# Tuning a minibinder against a Brevundimonas monooxygenase

The starting design is an 82-residue helical minibinder set against an antibiotic biosynthesis monooxygenase from Brevundimonas sp.

Target: MYGLITRLTANPGQREALTELLVGGLAYRPGCLSYIVALDPQTHDGLWVTEVWMDEAAHKASLAMPETKSFTTRGWPMIATMHDTVVTQPVGGLGLD

Starting binder: GLSLEEATRRLRKLLEELGMDADEFIAELKAAVEEGKAGGESLKTALAEIMADYFYKSWKPVDKKQKDEWTRLGTEVIKALQ

Predicted starting complex, target first:
């Protein structure tokens, strides 16, 4: 499995709209095993996206999908900062079976 | 505004500092202008599409100041190509 953990900071006033866009548009892609968007309770504009994919190839294929590009293009102006992305190797967990 | 050469040079420098492929990004901007996608009122959408595509291919961190400068220089290159 191929994991990604990303921290984002939304533009002021846009965290809710960005969250709705990510959950509504990017959560249901072929080969995506888990897609969780979480608000950062310590900031007004911070959020986390935690992803688990069958493999890295499935994630790369998703980036080429027109639907993925449509949502990433629409979300791009709502993001102030793209922080570090952590690559992981998920080995299992409740909800991944 | 900036000349094409100067805008391109500054954009290349920024993208290299961000760890991104400057040559490929600039080629995509030129292609978008040639196809008429980055003209007039559609400039912001076309630039956002290309910038987002390049971010998600690299996953390099981009703060607000860097993102705003990337947007500004991308805009200058597109305008200079028209």
């Amino acid at each position: 499995m191929y994991g990604l953990i990303t921290r984002l900071t939304a533009n002021p006033g846009q965290r809710e709209a960005l969250t709705e866009l990510l959950v509504g548009g990017l959560a249901y892609r072929p080969g995506c095993l888990s897609y969780i968007v979480a608000l950062d309770p310590q900031t007004h504009d911070g959020l986390w996206v935690t992803e688990v994919w069958m493999d890295e190839a499935a994630h790369k294929a998703s980036l080429a999908m027109p639907e993925t590009k449509s949502f990433t293009t629409r979300g791009w102006p709502m993001i102030a900062t793209m922080h570090d992305t952590v690559v992981t190797q998920p080995v299992g967990g409740l909800g991944l079976d | 505004g900036l000349s094409l050469e100067e805008a391109t040079r500054r954009l290349r420098k920024l993208l290299e500092e961000l760890g991104m492929d400057a040559d490929e990004f600039i080629a995509e901007l030129k292609a978008a202008v040639e196809e008429g996608k980055a003209g007039g009122e559609s400039l912001k959408t076309a630039l956002a599409e290309i910038m987002a595509d390049y971010f998600y291919k690299s996953w390099k961190p981009v703060d607000k100041k860097q993102k705003d400068e990337w947007t500004r220089l991308g805009t200058e290159v597109i305008k200079a190509l028209q």

The binder's third helix lies against the target's helical Thr72, Thr73 and Trp76 and its strand residue Met82. The following loop reaches the target's Leu4, His59, His83 and Thr85, and the fourth helix meets its Trp76, Ile79 and Ala80.

All structures here are modeled, so every effect on binding is a prediction, not a measurement. Each variant mutates the parent, the best binder so far. Residues not marked as the target's belong to the binder.

## Pro61 to Arg, Val62 to Phe

Pro61 rests against the target's His83, and Val62 forms a backbone hydrogen bond with the target's Met82. With these mutations, predicted binding gets much worse. No reliable pose emerges. Losing proline's rigidity or adding bulk may disturb the loop's pairing with the strand.

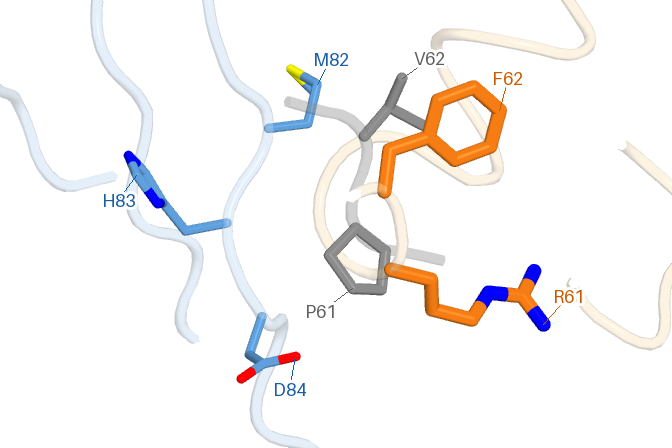
Pro61 to Arg and Val62 to Phe, laid onto the parent's pose near target Met82, His83 and Asp84, with old side chains gray, new ones orange and target residues blue. Throughout, dashed lines are the polar contacts of just the one model drawn; the text follows the consensus of the predictions, so the two can differ.

## Met51 to Trp, Trp59 to Thr

Met51 touches the target's Trp76, while Trp59 spans its Leu4, His59 and Thr85. We'd expect this variant to bind far more weakly than the parent. Its placement is uncertain, but threonine may be too small to replace the ring, or tryptophan too bulky at 51.

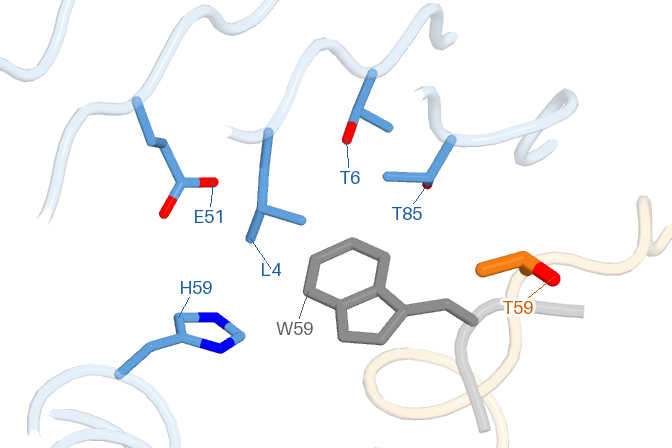
Trp59 to Thr, with target Leu4, His59 and Thr85.

## Met51 to Gln, Trp59 to Phe

The same residues change, again starting from Met51 against the target's Trp76 and Trp59 against its Leu4, His59 and Thr85. This pair is predicted to be favorable for binding. Gln51 keeps its contact and adds a hydrogen bond to the target's Trp76, while Phe59 retains all three partners. The new bond is a plausible cause, though neither mutation is tested alone. Both carry forward.

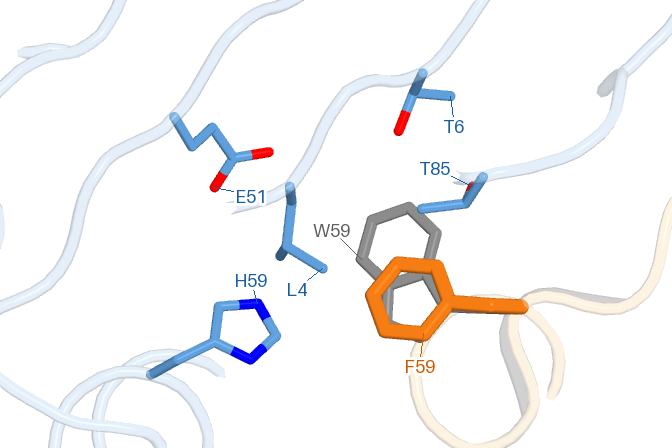
Trp59 to Phe, with target Leu4, His59 and Thr85.

## Asp53 to Glu, Phe59 to Ile

Asp53 forms a salt bridge with the target's Lys69, and Phe59 covers its Leu4, His59 and Thr85. Here, modeled binding worsens. Glu53 preserves the bridge and reaches the target's Leu63, but Ile59 trades the target's Leu4 and His59 for its Val87. A branched chain probably covers this patch less well than a flat ring.

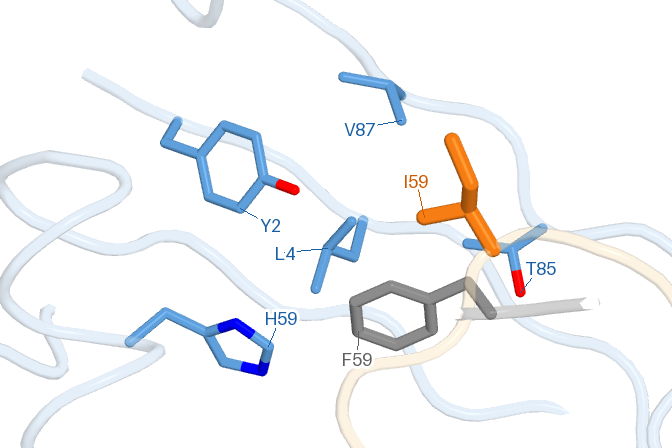
Phe59 to Ile, with target Leu4, His59, Thr85 and Val87.

## Gly1 to Ser, Gln51 to Arg

Gly1 has no lasting target contact, whereas Gln51 hydrogen-bonds to the target's Trp76. The variant's computed affinity is much lower than the parent's, and no dependable pose is found. Arginine is the likelier cause, since it puts a longer, charged group at the interface.

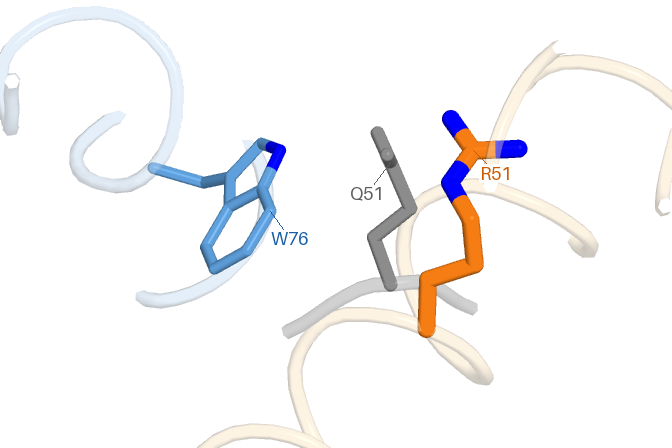
Gln51 to Arg, with target Trp76.

## Ala48 to Thr, Glu49 to Lys

Ala48 sits against the target's Trp76, and Glu49 against its Thr73. With this pair, predicted binding gets worse. Both contacts survive, and Thr48 also reaches the target's Thr73, but Tyr56 loses the target's Leu63 and Lys67 loses side-on contact with its Ile79. Threonine may nudge the helix, or the reversed charge may sit poorly near the target's Lys69.

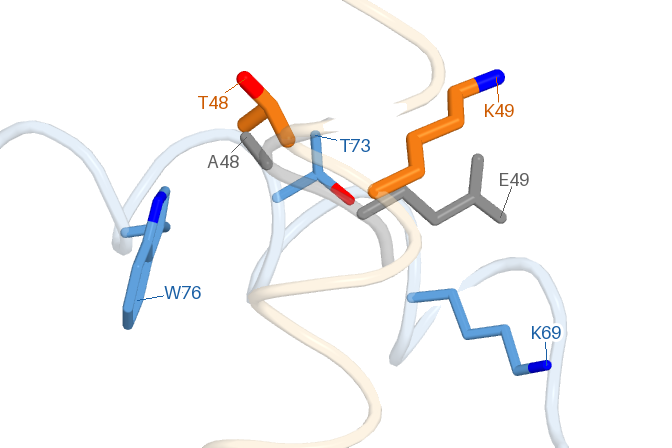
Ala48 to Thr and Glu49 to Lys, with target Lys69, Thr73 and Trp76.

## Tyr56 to Val, Phe59 to Lys

Tyr56 touches the target's Leu63, Thr72 and Met82, and Phe59 its Leu4, His59 and Thr85. We'd expect weaker binding than the parent's. Val56 keeps only the target's Leu63, and Lys59 exchanges the target's His59 for its Val87. Removing two rings probably leaves the surface less well filled.

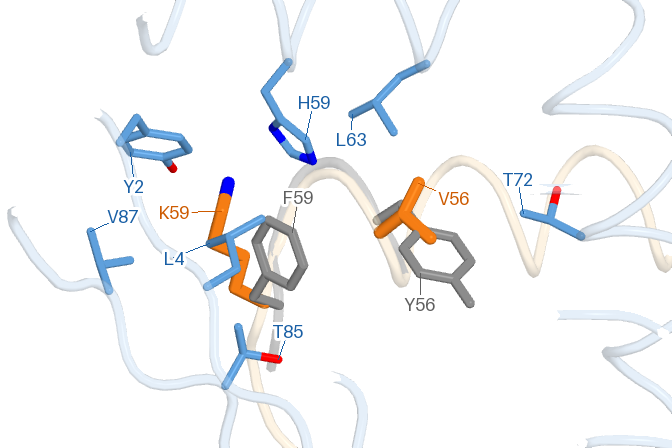
Tyr56 to Val and Phe59 to Lys, with target Leu4, His59, Leu63, Thr72 and Val87.

## Pro61 to Ala, Lys67 to Ala

Pro61 meets the target's His83. Lys67 lies along the target's Trp76 and Ile79 and hydrogen-bonds to their backbones. The pair is predicted to be highly unfavorable for binding, and the complex cannot be modeled with confidence. Alanine cannot replace lysine's hydrogen bonds, and the loop may also miss its proline.

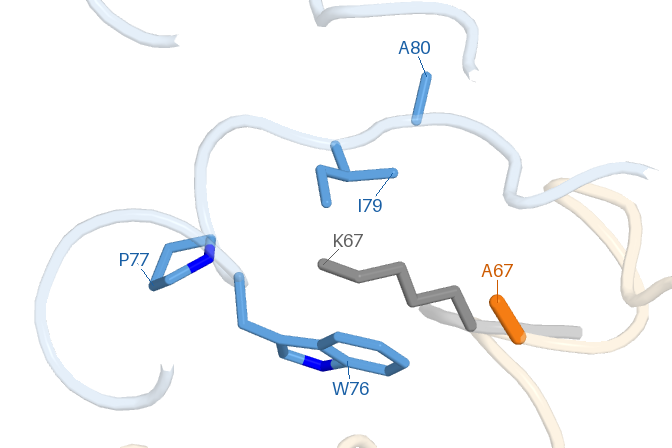
Lys67 to Ala, with target Trp76, Pro77, Ile79 and Ala80.

## Phe55 to Met, Phe59 to Leu

Phe55 bridges the target's Trp76 and Met82, while Phe59 covers its Leu4, His59 and Thr85. In the model, binding worsens. Met55 keeps both partners, but Leu59 holds only the target's Thr85, suggesting that hydrophobicity alone is not enough at 59.

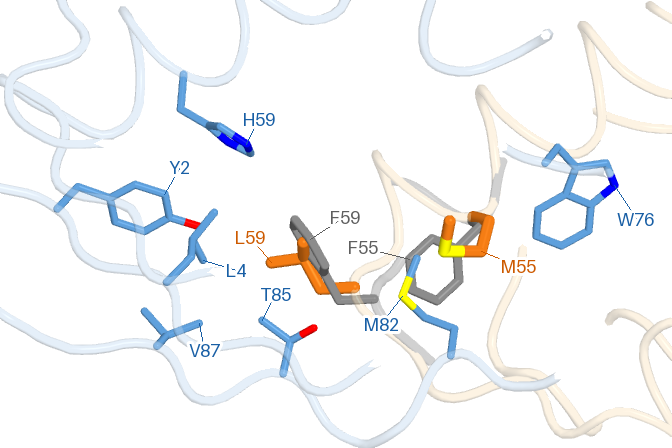
Phe55 to Met and Phe59 to Leu, with target Leu4, His59, Trp76, Met82 and Thr85.

## Phe55 to Leu, Tyr56 to Val

Both rings touch the target's Met82, with Phe55 also meeting its Trp76 and Tyr56 its Leu63 and Thr72. This variant's predicted affinity is lower than the parent's. Leu55 retains its partners, but Val56 loses the target's Met82, and Ala52 loses the target's Trp76. The smaller side chains probably fit less snugly.

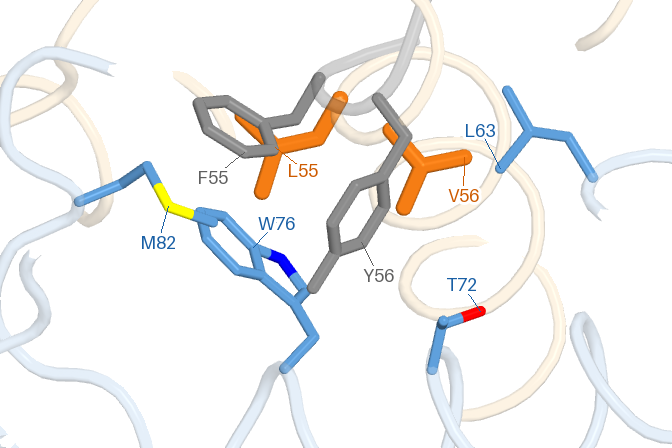
Phe55 to Leu and Tyr56 to Val, with target Leu63, Thr72, Trp76 and Met82.

## Gln51 to Val, Phe59 to Leu

Gln51 hydrogen-bonds to the target's Trp76, and Phe59 lies over its Leu4, His59 and Thr85. With these mutations, computed binding gets much worse. Val51 still touches the tryptophan but cannot form that bond, and Leu59 again keeps only the target's Thr85. The drop exceeds that of the earlier Leu59 variant, hinting that Gln51 matters, though that variant also changed position 55.

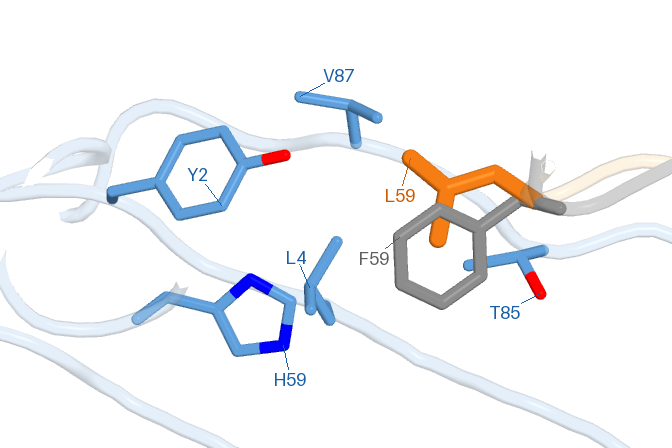
Phe59 to Leu, with target Leu4, His59 and Thr85.

## Ala48 to Leu, Lys67 to Leu

Ala48 and Lys67 both touch the target's Trp76, and Lys67 bonds to its backbone and that of the target's Ile79. We'd expect far weaker binding than the parent's. Both leucines reach the tryptophan, but the backbone bonds vanish, as does Gln51's hydrogen bond. Nonpolar contact seems a poor substitute for these polar links.

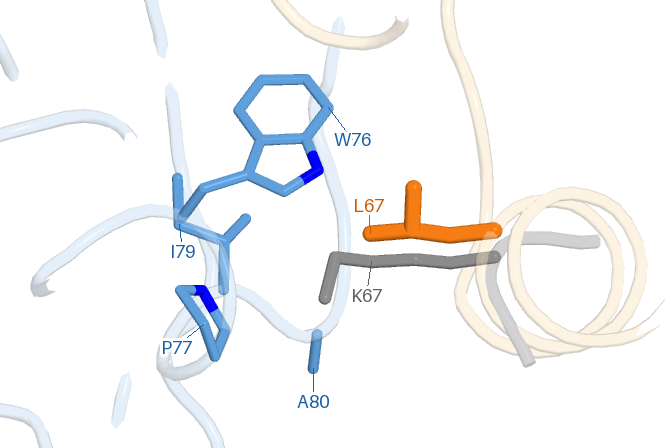
Lys67 to Leu, with target Trp76, Pro77, Ile79 and Ala80.

## Gln51 to Arg, Phe59 to Lys

Gln51 supplies a hydrogen bond to the target's Trp76, and Phe59 contacts its Leu4, His59 and Thr85. This combination is predicted to be very unfavorable for binding. Arg51 touches the tryptophan without the bond, and Lys59 reaches only the target's Val87. Weakening two separate sites probably explains the size of the loss.

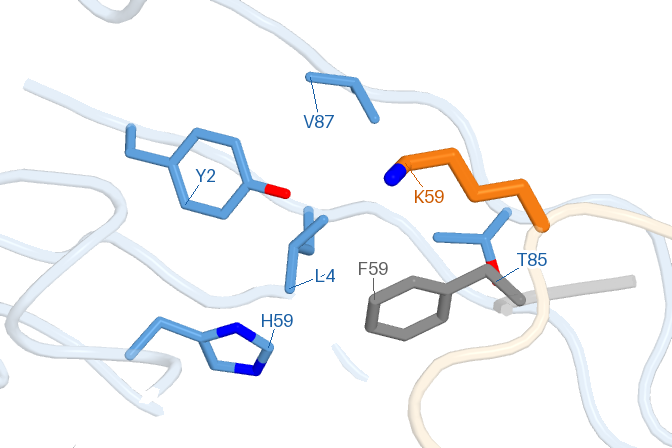
Phe59 to Lys, with target Leu4, His59, Thr85 and Val87.

## Glu49 to Gln, Asp63 to Ser

Glu49 rests against the target's Thr73, and Asp63 only grazes its Ala80 and Thr81. Here, modeled binding improves. The new residues keep the same partners, and Val62 gains contact with the target's Met82. However, Tyr56 loses the target's Leu63, and Lys64 loses a backbone hydrogen bond to the target's Ala80. The contacts do not explain the gain, though shedding two negative charges may help. Both mutations join the parent.

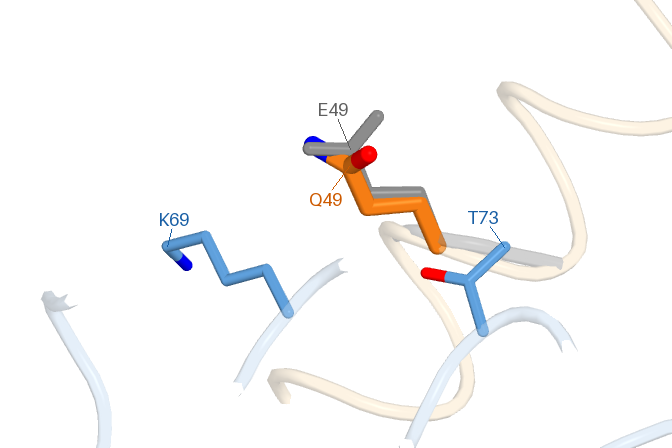
Glu49 to Gln, with target Lys69 and Thr73.

## Phe59 to Tyr, Lys64 to Ala

Phe59 covers the target's Leu4, His59 and Thr85, and Lys64 leans on its Ala80. The variant's predicted affinity is about the same as the parent's. Tyr59 keeps the ring's contacts and adds a hydrogen bond to the target's His59, while Ala64 makes only glancing contact. The effects may cancel, or both may be small. The parent is retained.

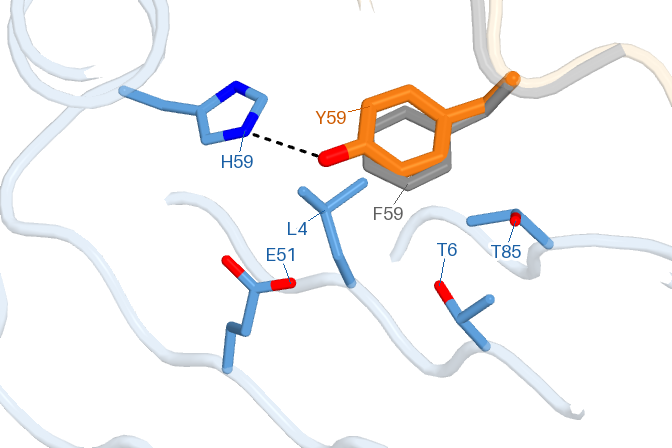
Phe59 to Tyr, with target Leu4, His59 and Thr85.

## Ala48 to Tyr, Lys67 to Ala

Ala48 touches the target's Trp76, and Lys67 bonds to the backbone of its Trp76 and Ile79. With this pair, predicted binding gets much worse, and no trustworthy pose results. Losing lysine's bonds is again a likely cause, although tyrosine may also crowd position 48.

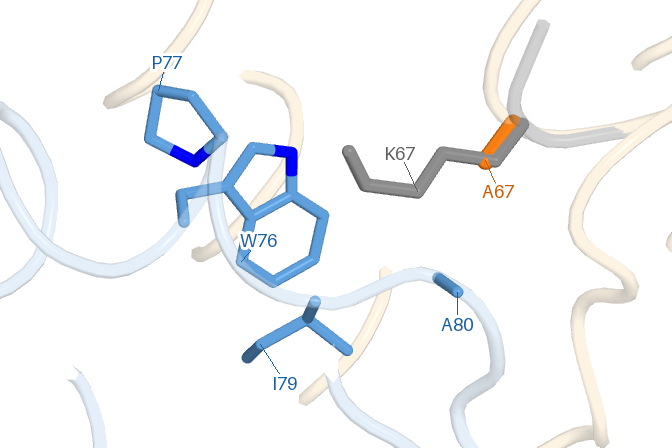
Lys67 to Ala, with target Trp76, Pro77, Ile79 and Ala80.

## Ala31 to Lys, Phe55 to Tyr

Ala31, in the second helix, makes no steady contact with the target, while Phe55 spans the target's Trp76 and Met82. We'd expect stronger binding than the parent's. Lys31 also forms no steady contact, and Tyr55 keeps the same two partners, so the contacts leave the gain unexplained. Both mutations are kept.

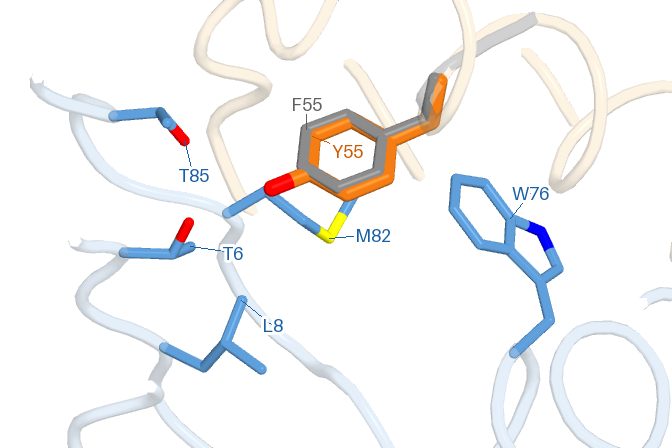
Phe55 to Tyr, with target Thr6, Leu8, Trp76, Met82 and Thr85.

## The resulting design

This last variant is the best overall, with a confidently modeled interface and predicted binding far better than the starting design's. It carries Ala31 to Lys, Glu49 to Gln, Met51 to Gln, Phe55 to Tyr, Trp59 to Phe and Asp63 to Ser.

Final binder: GLSLEEATRRLRKLLEELGMDADEFIAELKKAVEEGKAGGESLKTALAQIQADYYYKSFKPVSKKQKDEWTRLGTEVIKALQ

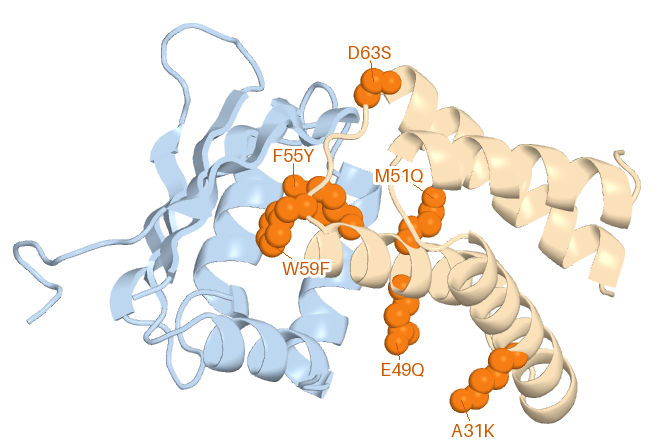
The final complex, with the target pale blue, the binder pale orange and side chains that differ from the start as orange spheres.

## What this target wants

The interface centers on the target's Trp76, surrounded by the binder's Ala48, Gln51, Ala52, Tyr55, Lys67 and Trp70. The predictions favor a small residue at 48, glutamine at 51 to hydrogen-bond with that tryptophan, and lysine at 67 to bond to the target's backbone.

They also favor aromatic rings at 55, 56 and 59: tyrosine against the target's Met82, tyrosine against its Thr72, and phenylalanine or tyrosine over its Leu4, His59 and Thr85. The best design keeps Pro61 and Val62 along the target's strand and Asp53 paired with the target's Lys69, and has neutral residues at 49 and 63.

Because mutations come in pairs, individual effects remain inferences. Still, the predictions argue against nonaromatic residues at 55, 56 or 59, bulk at 48, lysine at 49, arginine, valine or tryptophan at 51, and replacing Pro61 or Lys67.